# Designing a minibinder against a Streptomycetaceae ATP-binding protein

A binding site built largely from β-strands poses a problem of mixed chemistry. On this target, an ATP-binding protein from Streptomycetaceae (possibly a single domain of it), nonpolar valines and prolines lay among histidines, glutamates and other polar residues. A binder had to cover the nonpolar surface closely while compensating the polar groups for any water it displaced.

Target sequence: MVSTVADERAPAIPGFYLTERPGGFAVHMHSSAEHLRRVRHMTRRALCEAGVAAEVTETAQLVASELIGNAVAWCGPFVPLVVEVVAEPVAVSVKVHDPDAEHLPRRCAAPMDDPGAESGRGLALLDLLAPGWHTVITPVGKQIRCRVPYRRGRARA

The starting design was a 66-residue minibinder: MAGRTFNLGGDDAIPMTVLSEEILPDGTRKIVVEAKIDYILKIVYFINKKKKTYRAEYPIVAILKQ

Predicted complex (target, then binder):
Amino acid sequence: MVSTVADERAPAIPGFYLTERPGGFAVHMHSSAEHLRRVRHMTRRALCEAGVAAEVTETAQLVASELIGNAVAWCGPFVPLVVEVVAEPVAVSVKVHDPDAEHLPRRCAAPMDDPGAESGRGLALLDLLAPGWHTVITPVGKQIRCRVPYRRGRARA
Amino acid sequence: MAGRTFNLGGDDAIPMTVLSEEILPDGTRKIVVEAKIDYILKIVYFINKKKKTYRAEYPIVAILKQ
Repeated sequence: MVSTVADERAPAIPGFYLTERPGGFAVHMHSSAEHLRRVRHMTRRALCEAGVAAEVTETAQLVASELIGNAVAWCGPFVPLVVEVVAEPVAVSVKVHDPDAEHLPRRCAAPMDDPGAESGRGLALLDLLAPGWHTVITPVGKQIRCRVPYRRGRARA
Repeated sequence: MAGRTFNLGGDDAIPMTVLSEEILPDGTRKIVVEAKIDYILKIVYFINKKKKTYRAEYPIVAILKQ
């Protein structure tokens, strides 16, 4: 028996395994420029369908790019990721799992010109765009969890 | 080590199960994980932080059966 059942959900794109979520999506993927473009496309489509304003959608795309970029910086190209983007009642949730539990993101508390501090520059943007972000350790690595609030208070635009 | 589960995300997170973990002769951690979503995705992680190796293979994709 072939280990893969003939199914259109079997990936047409190697290393990019998409799952629909209520109000969003999740994807298991190797990082690459192509797959990041697909994540940005899926983010726009899913959030548009959920009624999220374009400005918040663009912020969520930027947050996802920063989280993926952080993972690539520490783990290298082709790092295996799990990316989740979901429209919640008061914010867009953006979560990225990577297999490196030892390089936790730092809040923007280190001096800007500290010669030993290289990490956190991209994550300083997260403090601005997704205040209250945090990490959770997993048996494989870590997940960084961000929430991008809607600009008009509690309502989706 | 084997049989541990964890969830990515909140209450409706993706359930992940560690099926096995071993250390290869070169120090690489090989971790086999299964994600049960709309289908079964098996993920084989190869992790060696000293060599900066963070790779995965996806050997099995199957439709979940009732």

Each step tested a substitution against the baseline, meaning the best design up to that point. All structures and effects on binding were computed rather than measured, and are best read as plausible estimates.

## Step 1: Y54I

Tyr54, in the binder's fifth strand, lay against Cys75, Pro99 and Asp100 of the target. With isoleucine in its place, predicted affinity was lower, and the substitution was dropped. Ile54 kept Cys75 and Pro99 and reached target Pro80, but lost Asp100. The broad aromatic ring probably covered this patch better than a short, branched side chain could.

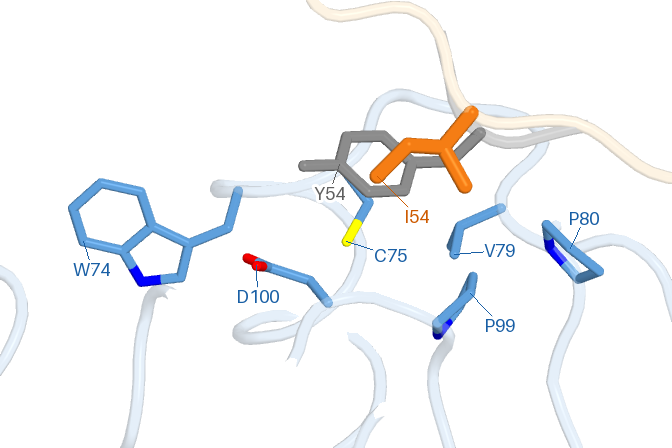
Y54I, with the old side chain in gray, the new one in orange, and target residues including Cys75, Pro80, Pro99 and Asp100 in blue. Each close-up shows one of several predicted models, with close polar atoms joined by dashes; the text goes by what most predictions agree on, which may be fewer bonds.

## Step 2: V18L

Val18, in the binder's second strand, touched target Pro139. Lengthening it to leucine was predicted to be neutral, so the baseline stood. Leu18 had no consistent partner on the target, and binder Leu8 no longer rested against target Gln143. The valine's contact apparently contributed little.

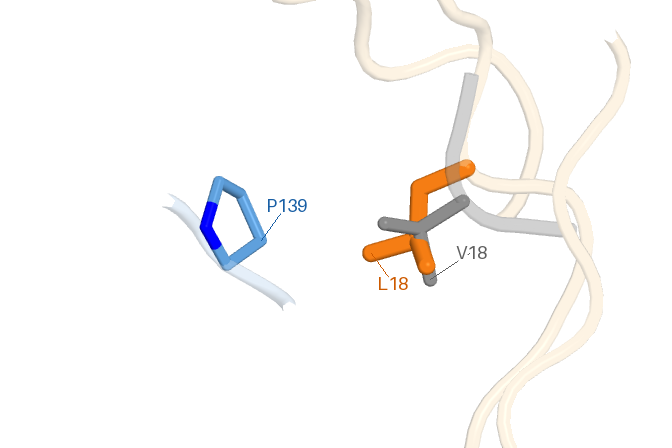
V18L beside target Pro139.

## Step 3: Y39V

The binder's loop residue Tyr39 formed a hydrogen bond to the backbone of target Leu18. Changing it to valine left predicted affinity about the same, and tyrosine was retained. Val39 did not engage the target. The hydrogen bonds from binder Gly9 to target Gln143 and from binder Arg29 to target Pro139 also disappeared, as did the contact of binder Val61 with target Tyr17. Such bonds may have been worth little because water could replace them.

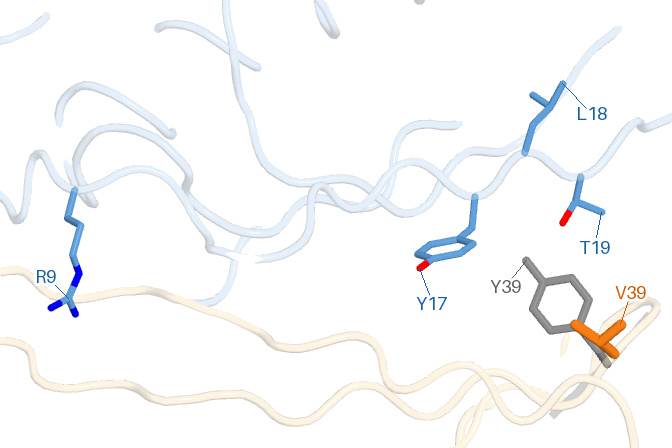
Y39V with target Arg9, Tyr17, Leu18 and Thr19.

## Step 4: Y58I

Tyr58, in a binder loop, rested against target Tyr17 and His30. Isoleucine here was predicted to weaken binding greatly and was rejected. Ile58 still touched His30 and now met target His28 and Met29, but it had left Tyr17. The loss suggested that a flat ring suited the aromatic Tyr17 and His30 in a way that new aliphatic contacts could not match.

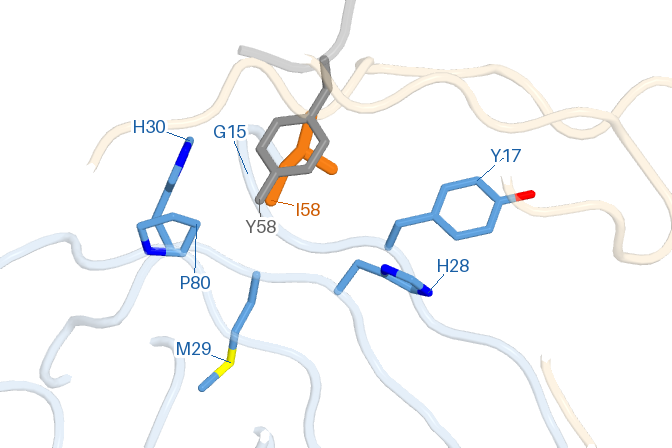
Y58I among target Tyr17, His28, Met29 and His30.

## Step 5: K49P

Lys49, in a binder loop, lay against target Glu102 and formed a salt bridge with it. Substitution by proline was predicted to be beneficial, and K49P entered the baseline. Pro49 still touched Glu102, although the charge pair was gone. Exposed salt bridges often yield little net energy, and proline may have more than repaid the loss by restricting the loop to a suitable shape.

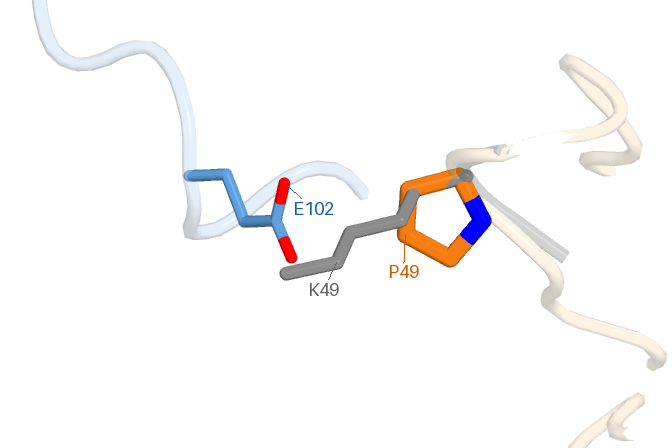
K49P next to target Glu102.

## Step 6: K65I

Lys65, in the binder's helix, only grazed target Ser3. Isoleucine made no appreciable difference to predicted affinity and was not adopted. Ile65 formed no lasting contact, so the position was probably too peripheral for added hydrophobicity to matter.

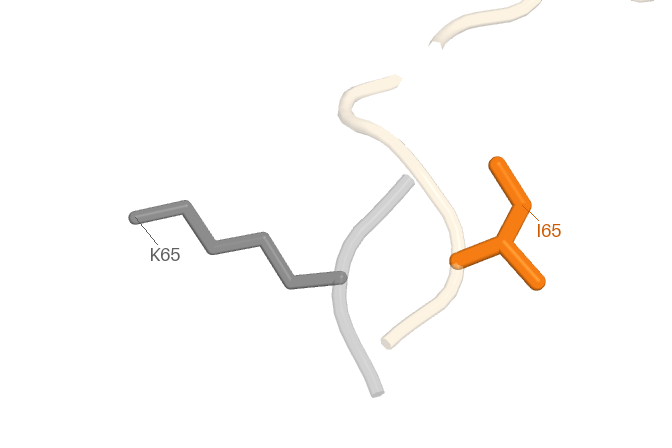
K65I, with the old binder superimposed on the new pose and no target residue near enough to be drawn.

## Step 7: D38Y

The binder's loop residue Asp38 made marginal contact with target Thr19 and Glu20. Its replacement by tyrosine was computed to be unfavorable, and aspartate stayed. Tyr38 merely brushed Thr19. The contacts did not explain the decline well, though the large ring may have suited the loop less than aspartate while burying little in return.

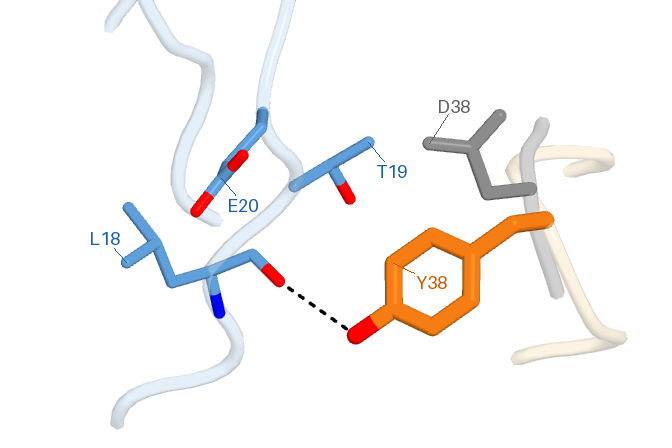
D38Y near target Leu18, Thr19 and Glu20.

## Step 8: A56L

Ala56, in the binder's fifth strand, made a backbone hydrogen bond to target His30 and sat against target Pro80. Predicted affinity was far lower with leucine, and the substitution was discarded. The binder could no longer be placed reliably on the target, so no new contacts could be assigned. A backbone hydrogen bond requires the chains to approach closely, and there was probably room for a methyl group but not for leucine.

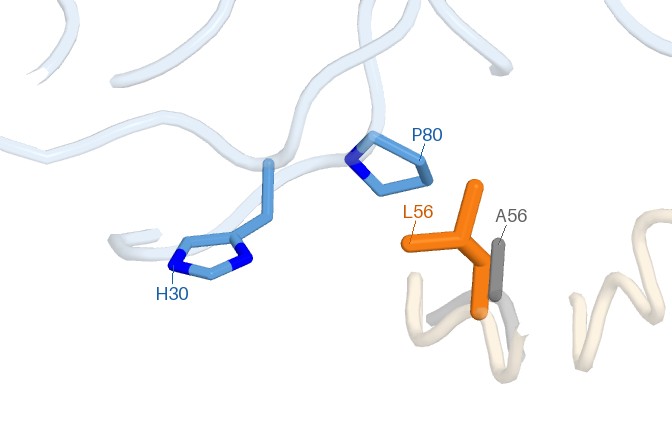
A56L with target His30 and Pro80.

## Step 9: L8K

Leu8, in a binder loop, nestled against target Val82, His97 and Gln143. Lysine was predicted to be neutral and was not carried forward. The binder shifted on the target, and Lys8 made a backbone hydrogen bond to target Arg145, which also formed a salt bridge with binder Asp11. Binder Arg55 gained hydrogen bonds to the backbone of target Asp7 and Arg9, while binder Gly9 lost its bond to Gln143. New polar interactions in the altered pose seemingly offset the lost leucine contacts.

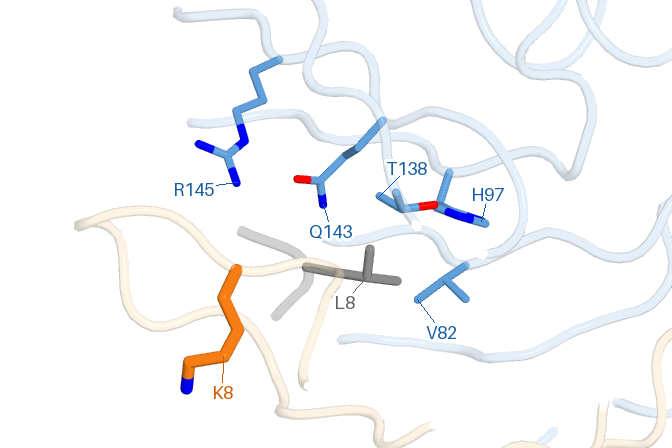
L8K with target Val82, His97, Gln143 and Arg145.

## Step 10: L64E

Leu64, in the binder's helix, made only glancing contact with target Ser3. Glutamate was computed to be neither favorable nor unfavorable, leaving the baseline unchanged. Glu64 found no stable partner. Together with step 6, this suggested that the end of the helix had little part in recognition.

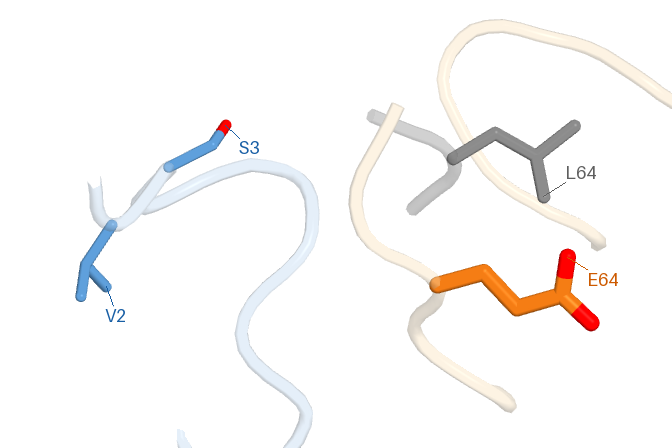
L64E near target Val2 and Ser3.

## Step 11: I47L

Ile47, in the binder's fourth strand, contacted target Pro99. Its isomer leucine was predicted to strengthen binding, and the baseline became I47L+K49P. Leu47 touched the same proline. Elsewhere, binder Leu8 took over from Gly9 in making a backbone hydrogen bond to target Gln143, and binder Ile14 reached target Glu84. The local contact did not explain the gain, which may have reflected these more distant adjustments.

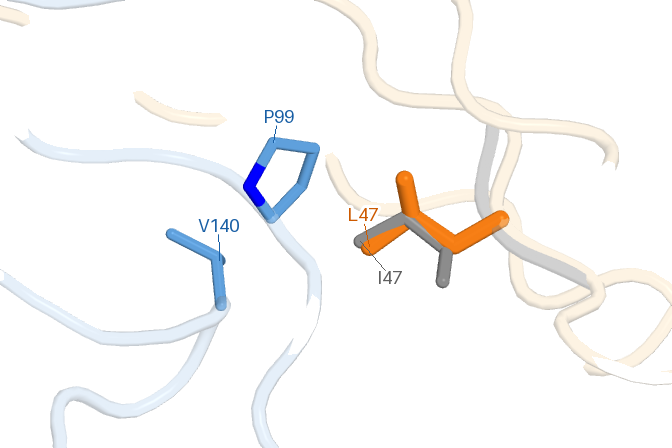
I47L beside target Pro99 and Val140.

## Step 12: L8F

Binder Leu8 now combined its contacts with target Val82, His97 and Gln143 with a backbone hydrogen bond to Gln143. Phenylalanine was predicted to be strongly deleterious, and leucine remained. Phe8 kept Val82 and His97 and reached target Thr138, but lost Gln143 altogether. Binder Arg4, Phe6 and Ile14 also parted from target Pro139, Val140 and Glu84, respectively. The rigid ring was probably too bulky to fit without disturbing its neighbors.

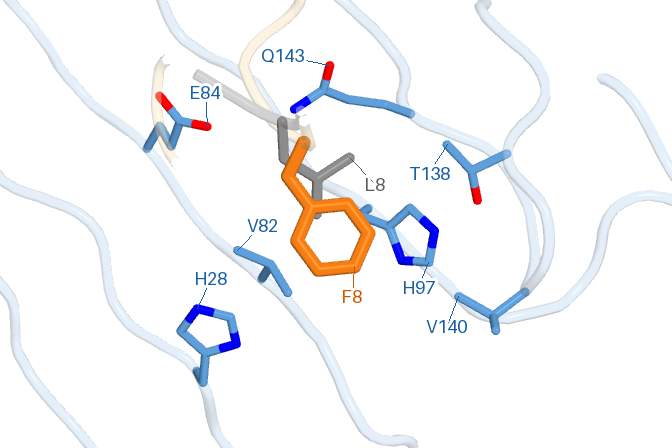
L8F among target Val82, His97, Thr138 and Gln143.

## Step 13: F6L

Phe6, in the binder's first strand, spanned Thr138, Pro139 and Val140 of a target loop. Predicted affinity was lower with leucine, which was not kept. Leu6 reached only Pro139. Binder Ile43 gained contact with target His28, but binder Leu8 and Ile14 lost their packing against target Gln143 and Glu84, and binder Tyr39 lost its bond to target Leu18. Covering the whole loop appeared to require the breadth of the ring.

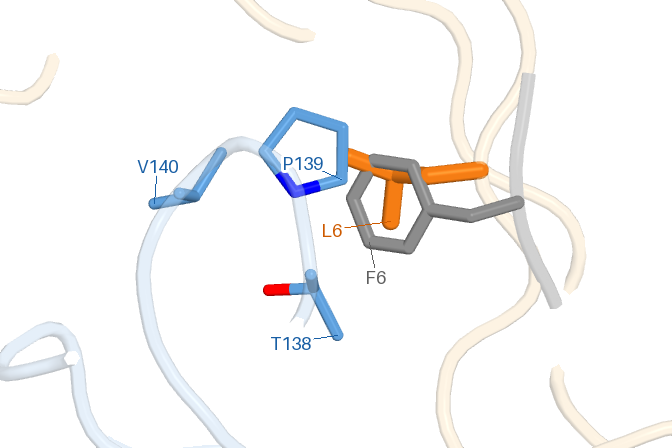
F6L against target Thr138, Pro139 and Val140.

## Step 14: G10S

Gly10, in a binder loop, made a backbone hydrogen bond to target Arg21. With serine, predicted affinity was higher, and the baseline became G10S+I47L+K49P. In place of that bond, Ser10 made a backbone hydrogen bond to target Glu84 and further hydrogen bonds to target Glu84, Glu88 and Lys95. Binder Ile37 lost contact with target Thr19. A small hydroxyl group can both donate and accept hydrogen bonds, which probably suited this cluster of opposite charges.

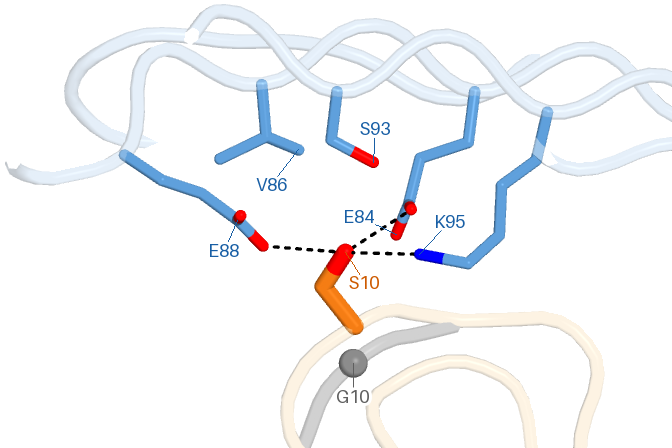
G10S with target Glu84, Glu88 and Lys95.

## Step 15: L8F

In the loop that now held Ser10, binder Leu8 touched target Val82 and His97 and made a backbone hydrogen bond to target Gln143. Phenylalanine in this setting was computed to be highly unfavorable and was rejected. Phe8 preserved all those interactions, and binder Gly9 gained a backbone hydrogen bond to target Lys95, but binder Arg4 and Ile14 lost target Pro139 and Ala26. Because the Gln143 bond survived this time, crowding by the ring was a likelier common cause of the two L8F results than loss of that bond.

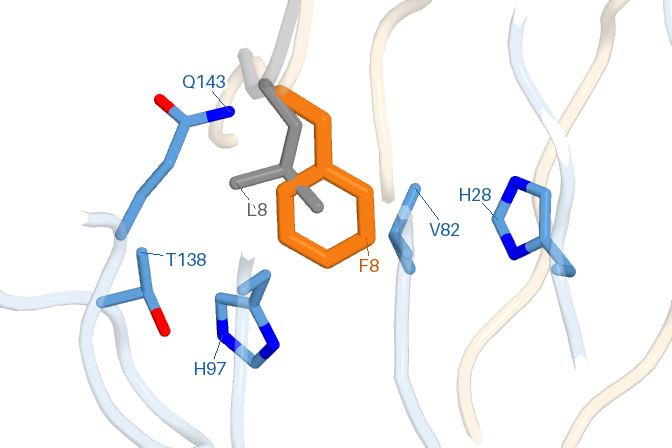
L8F with target His28, Val82, His97, Thr138 and Gln143.

## Step 16: I63A

Ile63, in the binder's helix, had no persistent contact with the target. Trimming it to alanine was predicted to be neutral, and the baseline was retained. Ala63 likewise stayed clear of the target, which probably accounted for the indifference. A backbone hydrogen bond appeared between binder Ser10 and target Arg21 without evident benefit.

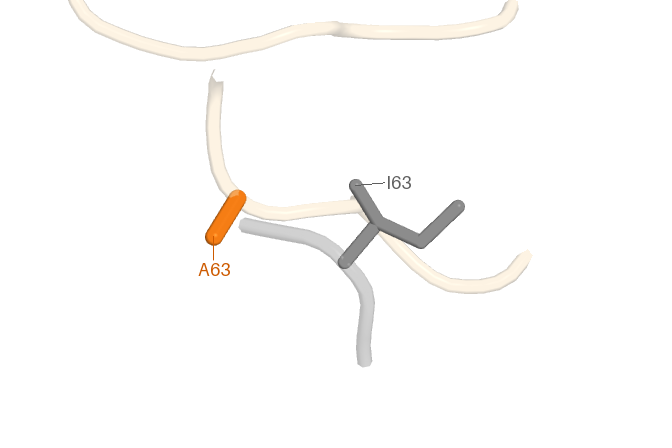
I63A, with the old binder overlaid on the new pose and no target residue within drawing distance.

## Step 17: L47I

Binder Leu47 lay against target Pro99, and this substitution restored the original isoleucine. Predicted affinity was essentially unchanged, so leucine stayed. Ile47 touched Pro99 and also target Val140. Since the reversal did not undo the gain of step 11, leucine's advantage was uncertain and may have depended on the loop as it was before G10S.

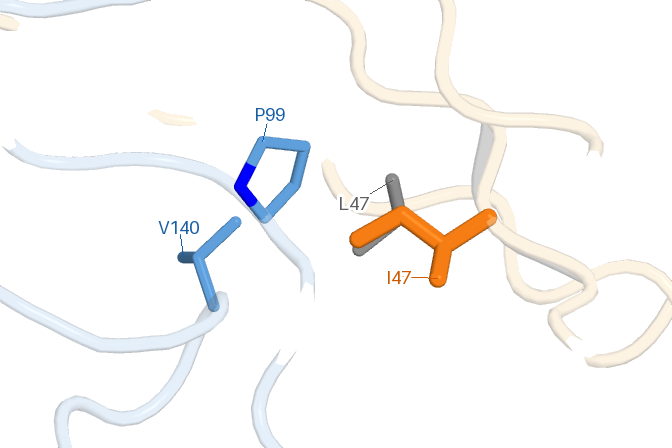
L47I beside target Pro99 and Val140.

## Step 18: Y39L

Binder Tyr39 still made its hydrogen bond to the backbone of target Leu18. Leucine was predicted neither to strengthen nor to weaken binding and was not adopted. Like valine in step 3, Leu39 made no sustained contact, supporting the inference that this hydrogen bond was dispensable.

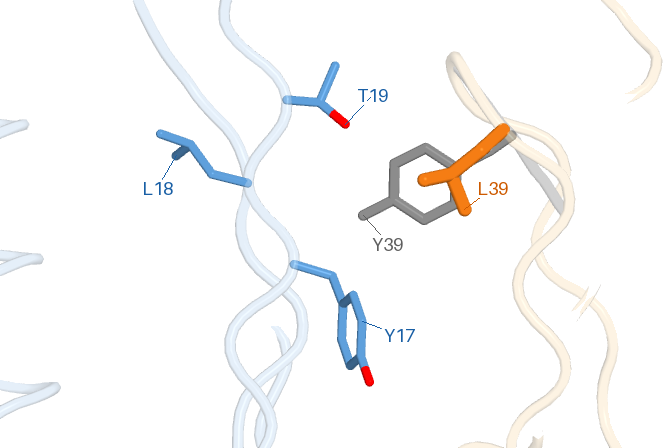
Y39L near target Tyr17, Leu18 and Thr19.

## Step 19: A35L

Ala35, in the binder's third strand, lay just within reach of target His28. Enlarging it to leucine was predicted to be neutral, and alanine was kept. Leu35 settled against His28. Binder Ser10 gained a backbone hydrogen bond to target Arg21, binder Ala13 touched the same arginine, and binder Tyr39 bonded to target Thr19, while binder Arg4 lost target Pro139. There was evidently room for a larger residue, but filling it seemed to bring no net return.

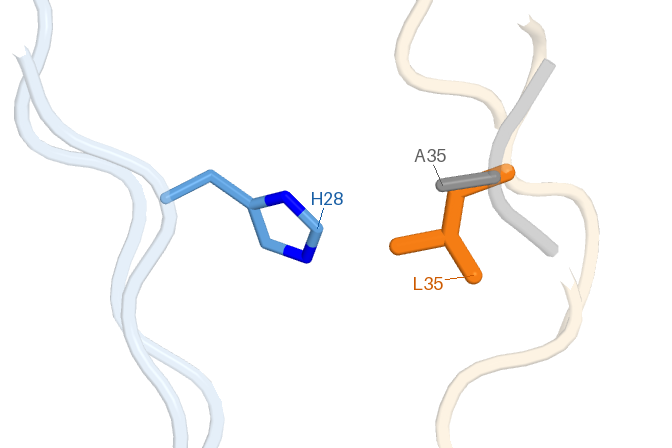
A35L next to target His28.

## What the target favored

The best design was G10S+I47L+K49P. Its predicted affinity was far higher than that of the starting design, and its interface was modelled with confidence.

Final sequence: MAGRTFNLGSDDAIPMTVLSEEILPDGTRKIVVEAKIDYILKIVYFLNPKKKTYRAEYPIVAILKQ

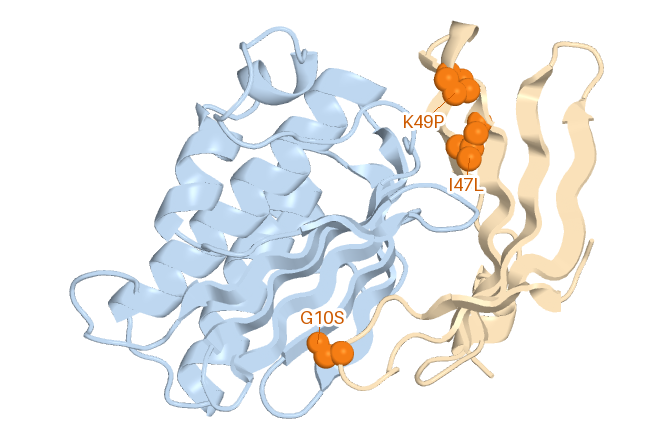
The final complex, with the target in pale blue, the binder in pale orange, and side chains that differ from the start as orange spheres.

The predictions favored aromatic rings on the binder where there was a broad surface to cover: Phe6 across target Thr138, Pro139 and Val140, Tyr54 against target Cys75, Pro99 and Asp100, and especially Tyr58 against target Tyr17 and His30. Other positions appeared to be limited by size. Binder Ala56 suited the close approach to target His30 and Pro80, and binder Leu8 fitted against target Val82 and His97, where flexible lysine was tolerated with a shift in pose.

The predictions also favored a small hydroxyl side chain at binder position 10, facing target Glu84, Glu88 and Lys95, and proline at position 49, beside target Glu102. At position 47, either leucine or isoleucine served against target Pro99 once Ser10 was present. The substitutions tried at binder positions 18, 35, 39 and 63 to 65 made little difference.

The changes to avoid, according to the predictions, were aliphatic replacements for the rings at binder positions 6, 54 and 58, added bulk at 56, phenylalanine at 8, and tyrosine in place of Asp38. Matching the size and shape of a side chain to its patch of the target appeared to matter more than simply adding contacts.